Mutating a minibinder against a DUF4268 domain-containing protein

The target was a DUF4268 domain-containing protein from Bacteroidota.

Target sequence: MYSRSENSQVRQDFWTAFGMYMKPVPSATGFRTNGQNYKTGIKDIYFRMRAERDFASIGIEICHKDLEMQQLYFEQFLEFKKLLEAELGESWTWEMHVPNSEGRLISRIQTVKPGPNVMDKDTWPEIISFLKPRIIALDAFWTNIKPAFEDG

Starting binder sequence: MKSSEEILRELEEAAAEVRAKIREFRRLKADGTLTPEGEAEKRVAQRAYIVLHNQIERRKRRQ

Folding the sequences together gives this model.
Amino acid sequence: MYSRSENSQVRQDFWTAFGMYMKPVPSATGFRTNGQNYKTGIKDIYFRMRAERDFASIGIEICHKDLEMQQLYFEQFLEFKKLLEAELGESWTWEMHVPNSEGRLISRIQTVKPGPNVMDKDTWPEIISFLKPRIIALDAFWTNIKPAFEDG
Amino acid sequence: MKSSEEILRELEEAAAEVRAKIREFRRLKADGTLTPEGEAEKRVAQRAYIVLHNQIERRKRRQ
């Protein structure tokens, strides 16, 4: 359907469109500068959004090489689980020490919407409607709890 | 006068002690016997470990 270079361009066009939908949204932590990626300000902790051929997803990823550090950060997020669920209005999946797509162990807290295809522009509104409110909720959550993750 | 190697060893010993405390707090939490005061102590220990770990890693990169 699409060549490799056309595939990359459609994906980039999606994140450009997403970024434009996010541009008027105020952010306490600087969200609007990245489109696809959210800068948490804490090393090895990321808010990751994905738009793929058969799903979209959003989550918190803890990617520290030291698995004890991953567990410590994961347990810190667990202290805020009720607050996170209140901000999100839903429950997400909590996974410690699981392989990512590249086979590396990470810990993550995520939700997945099966069905939409980033290569099909007709599904873009569905993907954006899934991602936008959730990243806004994560930004609000992070504003309140980021100091708990800072070294001091 | 402490050498760089002595300081690293002392940091590693401190980190190991803090990690042992964290593991004990985890056991108490799993058993349902961790008090609210223990939860606060656990958070302090977790922060201490993160600081110690980062200092240890920086010193290892300079060796």
């Amino acid at each position: 359907m699409y060549s490799r270079s056309e595939n990359s361009q459609v994906r980039q066009d999606f994140w450009t469109a997403f970024g434009m939908y996010m541009k008027p949204v105020p952010s306490a932590t600087g969200f609007r500068t990245n489109g696809q990626n959210y800068k948490t300000g804490i090393k090895d902790i990321y808010f990751r959004m994905r738009a793929e051929r058969d799903f979209a997803s959003i989550g918190i990823e803890i990617c520290h090489k030291d698995l004890e550090m991953q567990q410590l950060y994961f347990e810190q997020f667990l202290e805020f689980k009720k607050l996170l669920e209140a901000e999100l209005g839903e429950s997400w999946t909590w996974e410690m020490h699981v392989p990512n797509s590249e086979g590396r162990l990470i810990s993550r807290i995520q939700t997945v919407k099966p069905g939409p295809n980033v290569m099909d522009k007709d599904t873009w509104p569905e993907i954006i409607s899934f991602l936008k409110p959730r990243i806004i909720a994560l930004d609000a959550f992070w504003t309140n709890i980021k100091p708990a993750f800072e070294d001091g | 006068m402490k050498s760089s190697e002595e300081i690293l060893r002392e940091l590693e010993e401190a980190a190991a002690e803090v990690r042992a405390k964290i593991r004990e707090f985890r056991r108490l939490k799993a058993d349902g016997t961790l008090t609210p005061e223990g939860e606060a102590e656990k958070r302090v220990a977790q922060r201490a470990y993160i600081v110690l770990h980062n200092q240890i890693e920086r010193r290892k990169r300079r060796q």

All structures and binding outcomes here were predicted by computer, not measured.

The first variant, R26H/R47L, was predicted to be neutral. It removed an arginine from each of the binder's helices, putting histidine in the first and leucine in the second. Neither it nor the starting design could be placed reliably on the target, so there were no contacts to compare. The starting design remained the parent.

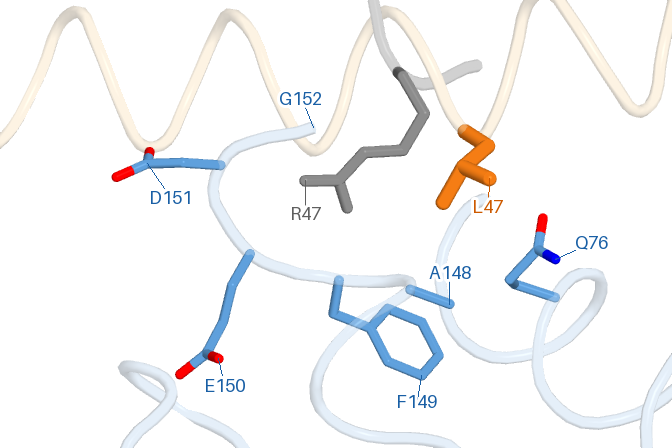
R47L near target Q76 and A148 through G152, with the old side chain in gray, the new one in orange and target residues in blue. The close-ups each come from a single predicted structure, whose polar contacts are dashed; the text goes by what most predictions agree on, which may be fewer bonds.

With I22V/R47Y/V51L, computed binding went down. The mutations shortened a hydrophobic side chain in the first helix, while in the second they traded a charge for an aromatic ring and lengthened a valine. The binding mode was still uncertain, which left the decline without a structural explanation.

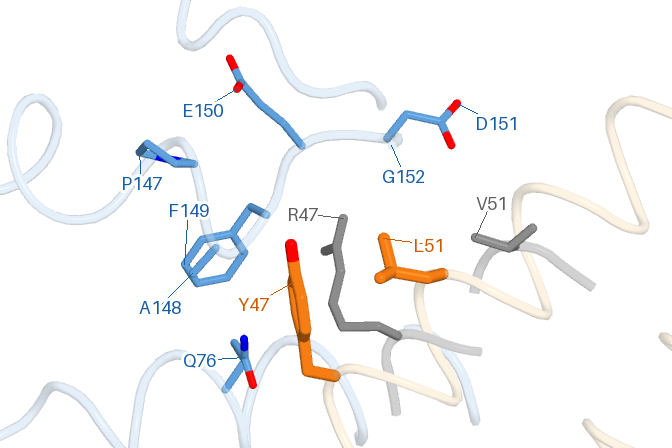
R47Y and V51L with target Q76 and the stretch from P147 to G152.

R26H/Y49F/R61K was predicted to be harmless, but no advance on the parent. Alongside the histidine in the first helix, it made conservative changes in the second, removing a tyrosine hydroxyl and exchanging one basic residue for another. No well-defined complex emerged, and the mutations were not kept.

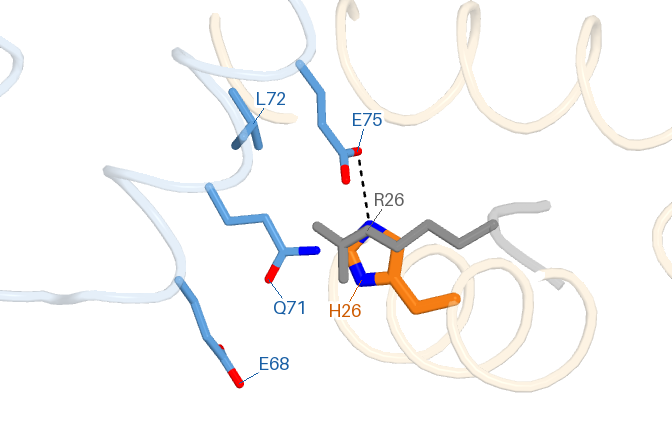
R26H with target E68, Q71, L72 and E75.

The combination I22V/R26Q/H53L was computed to be unfavorable. It trimmed binder position 22, removed the charge at 26 and replaced a polar ring at 53 with an aliphatic side chain. Both variants containing I22V had now fallen behind, but with other mutations present and no trustworthy pose, the valine could not be singled out.

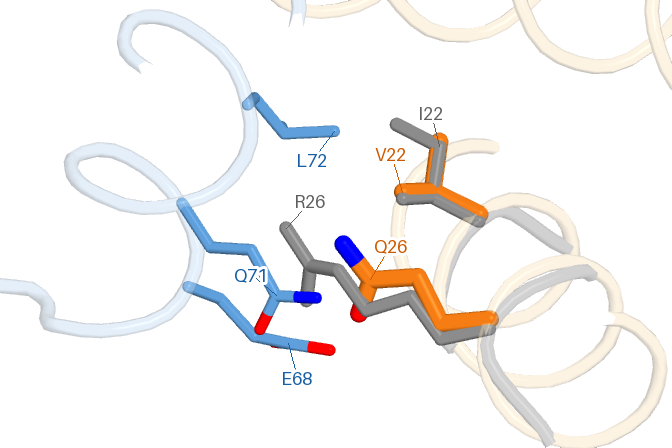
R26Q and I22V near target E68, Q71 and L72, with the old binder superimposed on the new pose.

Y49T/I50V/V51W was predicted to be deleterious. These consecutive mutations redistributed bulk along the second helix, leaving small beta-branched residues at 49 and 50 and a large indole at 51. The binder again lacked a definite position on the target, so no particular contact could be blamed.

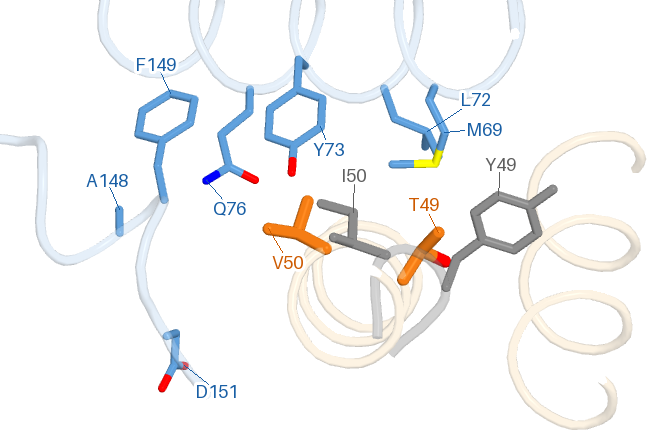
I50V and Y49T with target residues including M69, L72, Y73 and F149.

For R19Q/Q46W/N54K, computed binding also went down. The first helix lost a positive charge, and the second acquired a bulky aromatic at 46 and a long basic side chain at 54. Without a dependable pose the cause was unclear, and the parent was still the starting design.

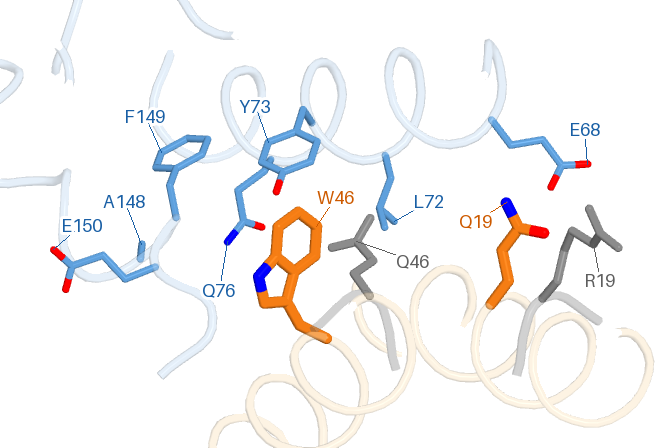
Q46W and R19Q with target residues including E68, L72, Y73 and Q76.

Q46S/N54V was predicted to be strongly beneficial. The binder now adopted a well-defined pose, in which its V54 packed against I42 in a target loop and its S46 just grazed L72 on a target helix. Valine plausibly suited the nonpolar I42 better than the original asparagine or the lysine tried earlier, and it also lacks asparagine's polar amide, which is costly to bury. Serine contributed little direct contact, although removing the glutamine may have helped the helix settle. The effects of the mutations could not be separated, and both were carried forward in the new parent.

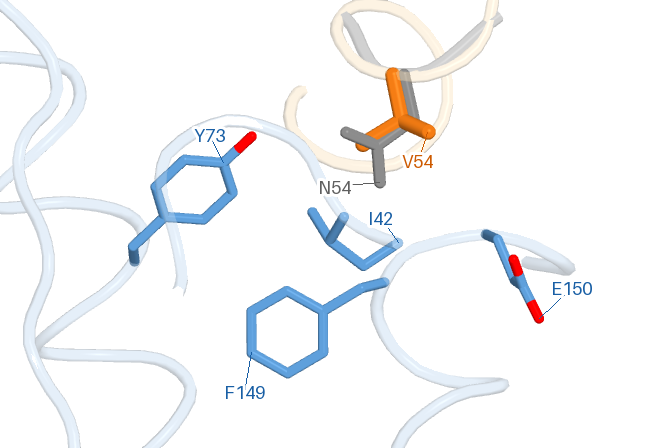
N54V beside target I42, Y73, F149 and E150, with the old binder superimposed on the new pose.

R19Y/V51E/E57A was predicted to be very harmful. In the parent, binder R19 formed salt bridges with target D66 and E68, binder V51 lay against target E150, D151 and G152, and binder E57 made glancing contact with target K43. The variant no longer had a reliable pose. Tyrosine could not replace the arginine's charge, and glutamate at 51 would have faced an already acidic segment, so either change might account for the loss.

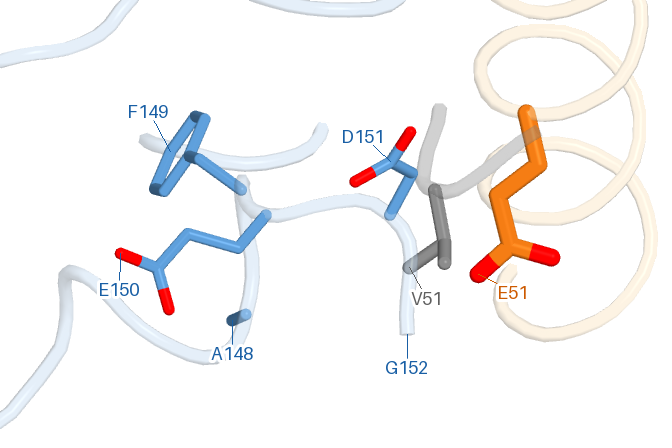
V51E with target A148, F149, E150, D151 and G152.

With R23H/S46I/Y49F, the modelled interface improved. Binder R23 had formed a salt bridge with target E68, whereas H23 hydrogen-bonded to that glutamate and rested against it. Binder I46 packed against target L72, which the serine had only brushed, and binder F49 kept the tyrosine's contacts with target M69 and L72. Elsewhere, binder R26 gained a salt bridge to target E68, while binder K42 lost its bridge to target E75 and binder I50 lost contact with target L72. A more hydrophobic surface over M69 and L72 was a reasonable explanation for the gain, though no mutation was tested alone. This variant became the parent.

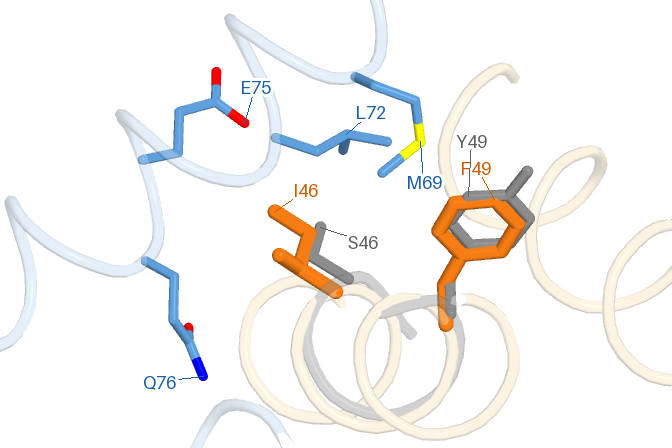
Y49F and S46I with target M69, L72, E75 and Q76.

I22Y/I50S/H53I was computed to be highly unfavorable. Binder I22 had leaned on target L72, and binder I50 had sat among target Y73, Q76 and F149. Binder H53 had hydrogen-bonded to target H64 while touching M69. After the mutations, the pose became uncertain. Serine would have covered the target's aromatic rings poorly, isoleucine could not make the histidine's hydrogen bond, and tyrosine may have been too large beside L72. Any of these could have contributed.

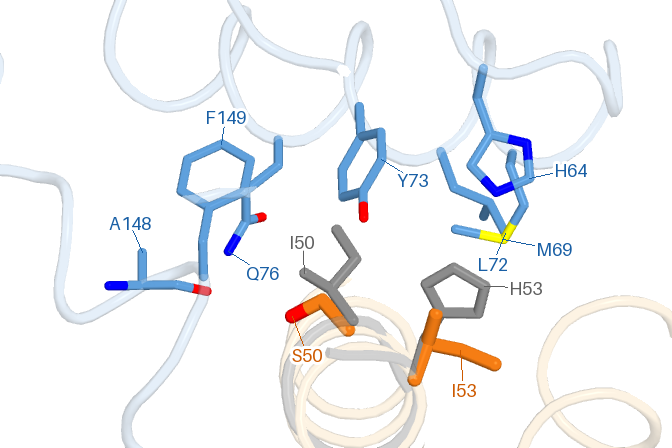
I50S and H53I near target H64, M69, Y73 and F149, with the variant superimposed on the parent's pose.

R19Y/R47E/F49Y sent computed binding sharply down. Besides the bridges from binder R19 to target D66 and E68, the parent had binder R47 lying against target A148 and hydrogen-bonding to the backbone of D151, and binder F49 covering target M69 and L72. The variant could not be docked with confidence. Tyrosine at 49 had been compatible with a defined pose earlier, so the likelier cause was removing arginines and adding a glutamate opposite an acidic surface.

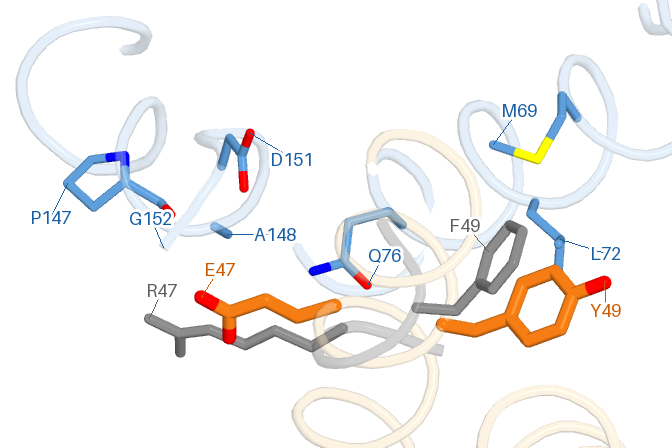
R47E and F49Y with target residues including M69, L72, A148 and D151.

R19L, on its own, was predicted to be strongly deleterious. Leucine is a good helix former, but it could not reproduce the arginine's salt bridges with target D66 and E68, and the binder lost its defined placement. This isolated a position previously changed only in combination, and suggested that charge pairing there helped to anchor the first helix.

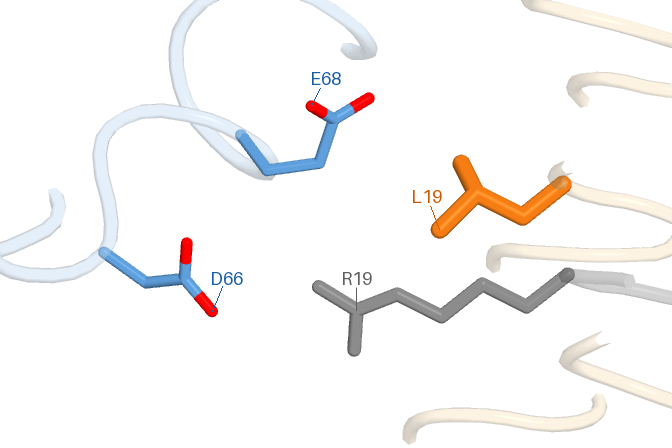
R19L with target D66 and E68.

The single mutation I50H was predicted to be very harmful as well. The isoleucine had fitted against target Y73, Q76 and F149, and with histidine no convincing pose remained. A flat, polar imidazole was probably a poor substitute for a branched hydrocarbon in this largely aromatic site, a reading consistent with the earlier variant that carried serine here.

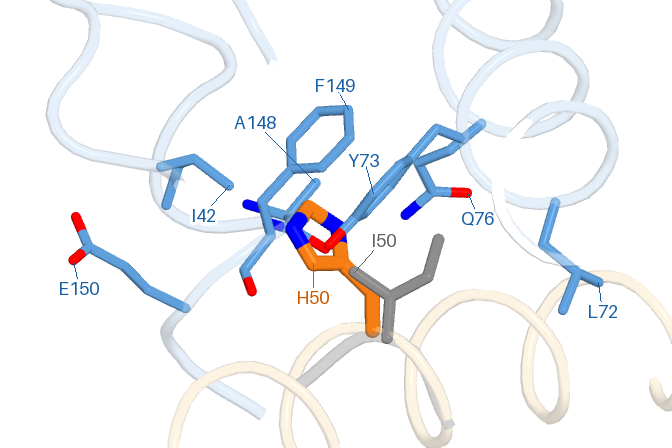
I50H among target L72, Y73, Q76 and F149, with the variant superimposed on the parent's pose.

With R26V/R43T/I50P, the modelled interface deteriorated severely. In the parent, binder R26 bridged to target E68 and E75 and lay along Q71, while binder R43 packed and formed a salt bridge with target E79. Valine and threonine could supply neither the reach nor the charge. Proline at 50 replaced the side chain facing target Y73 and F149 and, lacking a backbone amide hydrogen, may also have distorted the second helix. The pose was unresolved, and the damage could not be apportioned.

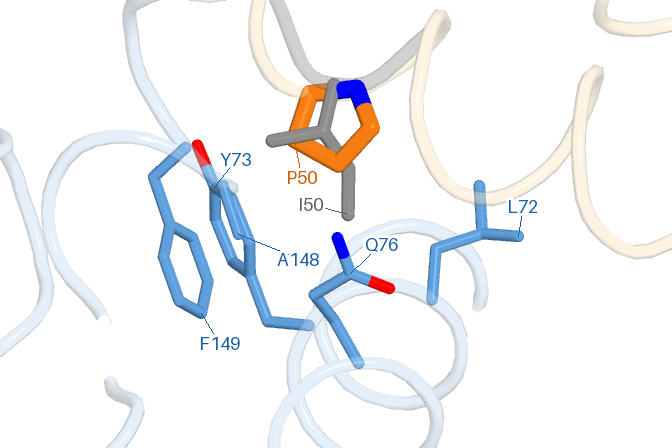
I50P near target L72, Y73, Q76, A148 and F149, with the variant superimposed on the parent's pose.

R26G/R43K was computed to be strongly unfavorable. Binder K43 preserved the arginine's packing and salt bridge with target E79. Binder G26, however, made no lasting contact with the target, giving up the interactions with E68, Q71 and E75. This pointed to position 26 as the likelier cause, perhaps compounded by glycine's tendency to weaken helices, although a cost from the lysine could not be excluded. The earlier neutral variants with R26H came from a parent that had no defined pose to lose.

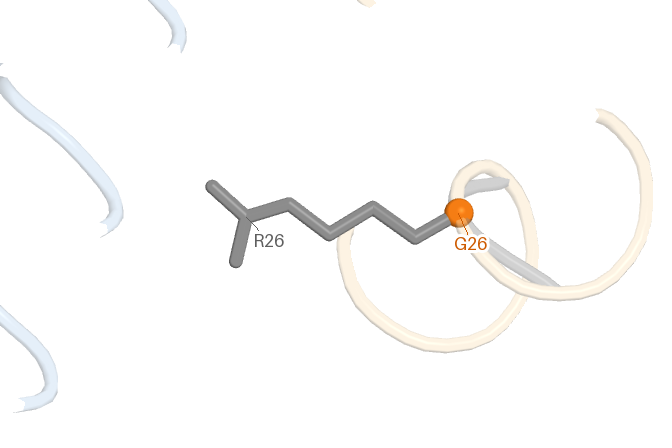
R26G with the old binder superimposed on the new pose and no target residue near enough to draw.

For H23N/F49V/H53V, computed binding went down steeply. Binder N23 did not maintain the histidine's contact with target E68. Binder V49 still reached target L72 but no longer M69, and binder V53 touched target M69 without the hydrogen bond to H64. The pose shifted, so that binder R19 lost its bridge to target E68 and binder I50 left target Q76 and F149 while picking up M69. Binder K42 and I46 gained contacts with target E75, which evidently did not compensate. The larger ring-bearing side chains may together have held the binder in register.

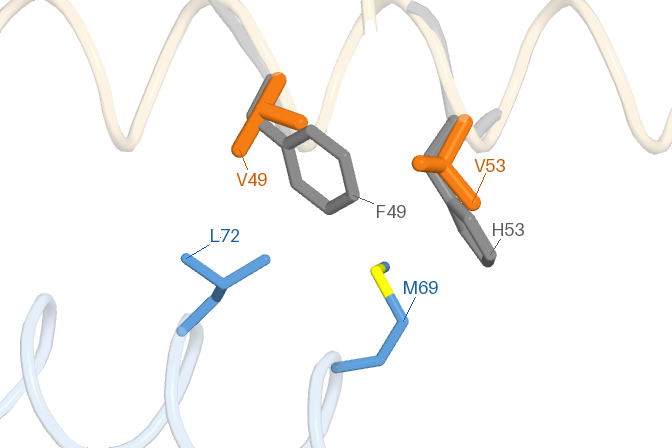
H53V and F49V near target M69 and L72, with the old binder superimposed on the new pose.

R61N was predicted to be helpful. Near the end of the binder's second helix, arginine and asparagine alike only skimmed target K43, so the direct contacts did not explain the gain. Removing a positive charge near that lysine may have eased repulsion, which the earlier R61K would not have done. Farther along the interface, binder I46 gained packing against target E75, binder I50 regained target L72, and binder H53 formed a hydrogen bond with target Y73. The mutation was kept in the new parent.

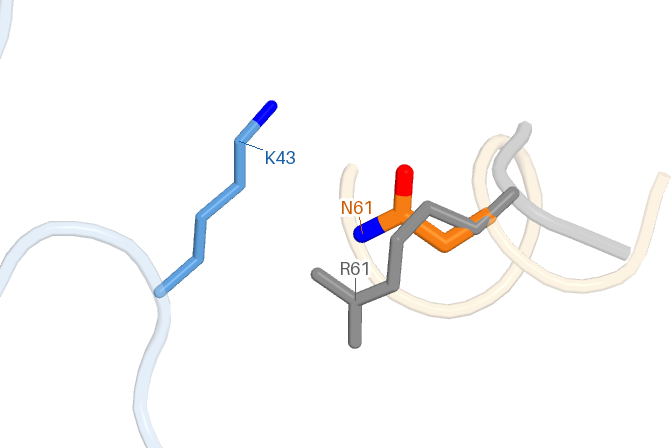
R61N with target K43.

G38Q was predicted to be strongly deleterious. Neither glycine nor glutamine at this position, early in the binder's second helix, made a persistent contact with the target. Even so, binder I46 lost its packing against target E75, and binder H53 lost both its packing and its hydrogen bond with target Y73. The effect appeared indirect. A side chain at 38 might have altered how the binder's helices sat together, but the contacts did not establish a mechanism.

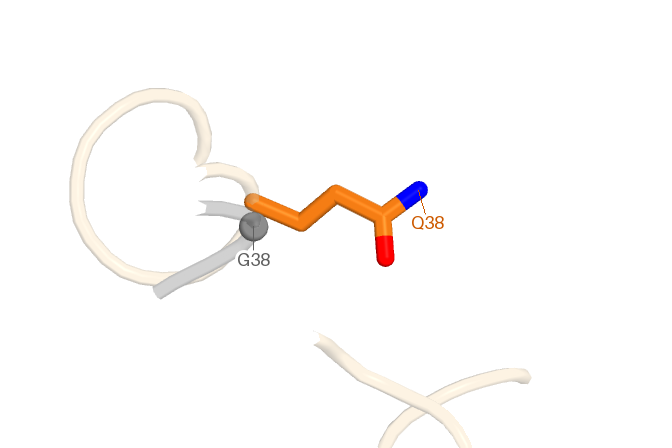
G38Q, with no target residue near enough to draw.

The best design overall was therefore the parent produced by R61N, which differed from the start by R23H/Q46I/Y49F/N54V/R61N, position 46 having passed through serine. Its predicted binding was far better than that of the starting design, and its interface was modelled with confidence.

Final binder sequence: MKSSEEILRELEEAAAEVRAKIHEFRRLKADGTLTPEGEAEKRVAIRAFIVLHVQIERRKNRQ

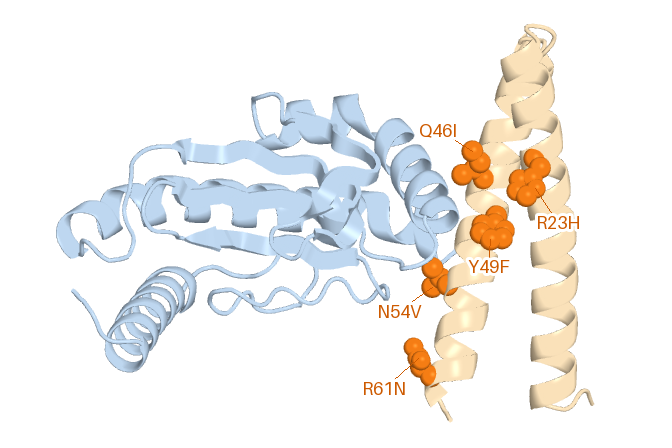
The whole final complex, with the target in pale blue, the binder in pale orange and side chains that differ from the start as orange spheres.

Taken together, the predictions favored a hydrophobic center built mainly on the binder's second helix. Binder I46 and F49, joined by I22 from the first helix, covered target L72, with F49 also reaching M69. Binder I50 met target L72, Y73, Q76 and F149, binder V54 met target I42 and Y73, and binder V51 rested on target E150 through G152. Branched aliphatic residues suited these sites, together with an aromatic ring at 49 and a histidine at 53 that could both pack and hydrogen-bond against target Y73. Of these positions only 50 was tested alone, so the other preferences were less certain.

Around that center, the predictions favored long basic side chains facing the target's acids. Binder R19 paired with target D66 and E68, and binder R26 with target E68 and E75, while binder H23 added a hydrogen bond to E68. Binder R43, R47 and R58 engaged target E79, the D151 backbone and E150, respectively. Near the basic target K43 the preference differed, with binder E57 forming a salt bridge and a neutral asparagine preferred over arginine at 61. The changes to avoid, on these predictions, were losing the binder's charge at 19 and probably 26, putting a polar residue or proline at 50, and replacing G38 with glutamine. Less directly, they also argued against acidic residues at 47 or 51 and against shrinking the rings at 49 and 53.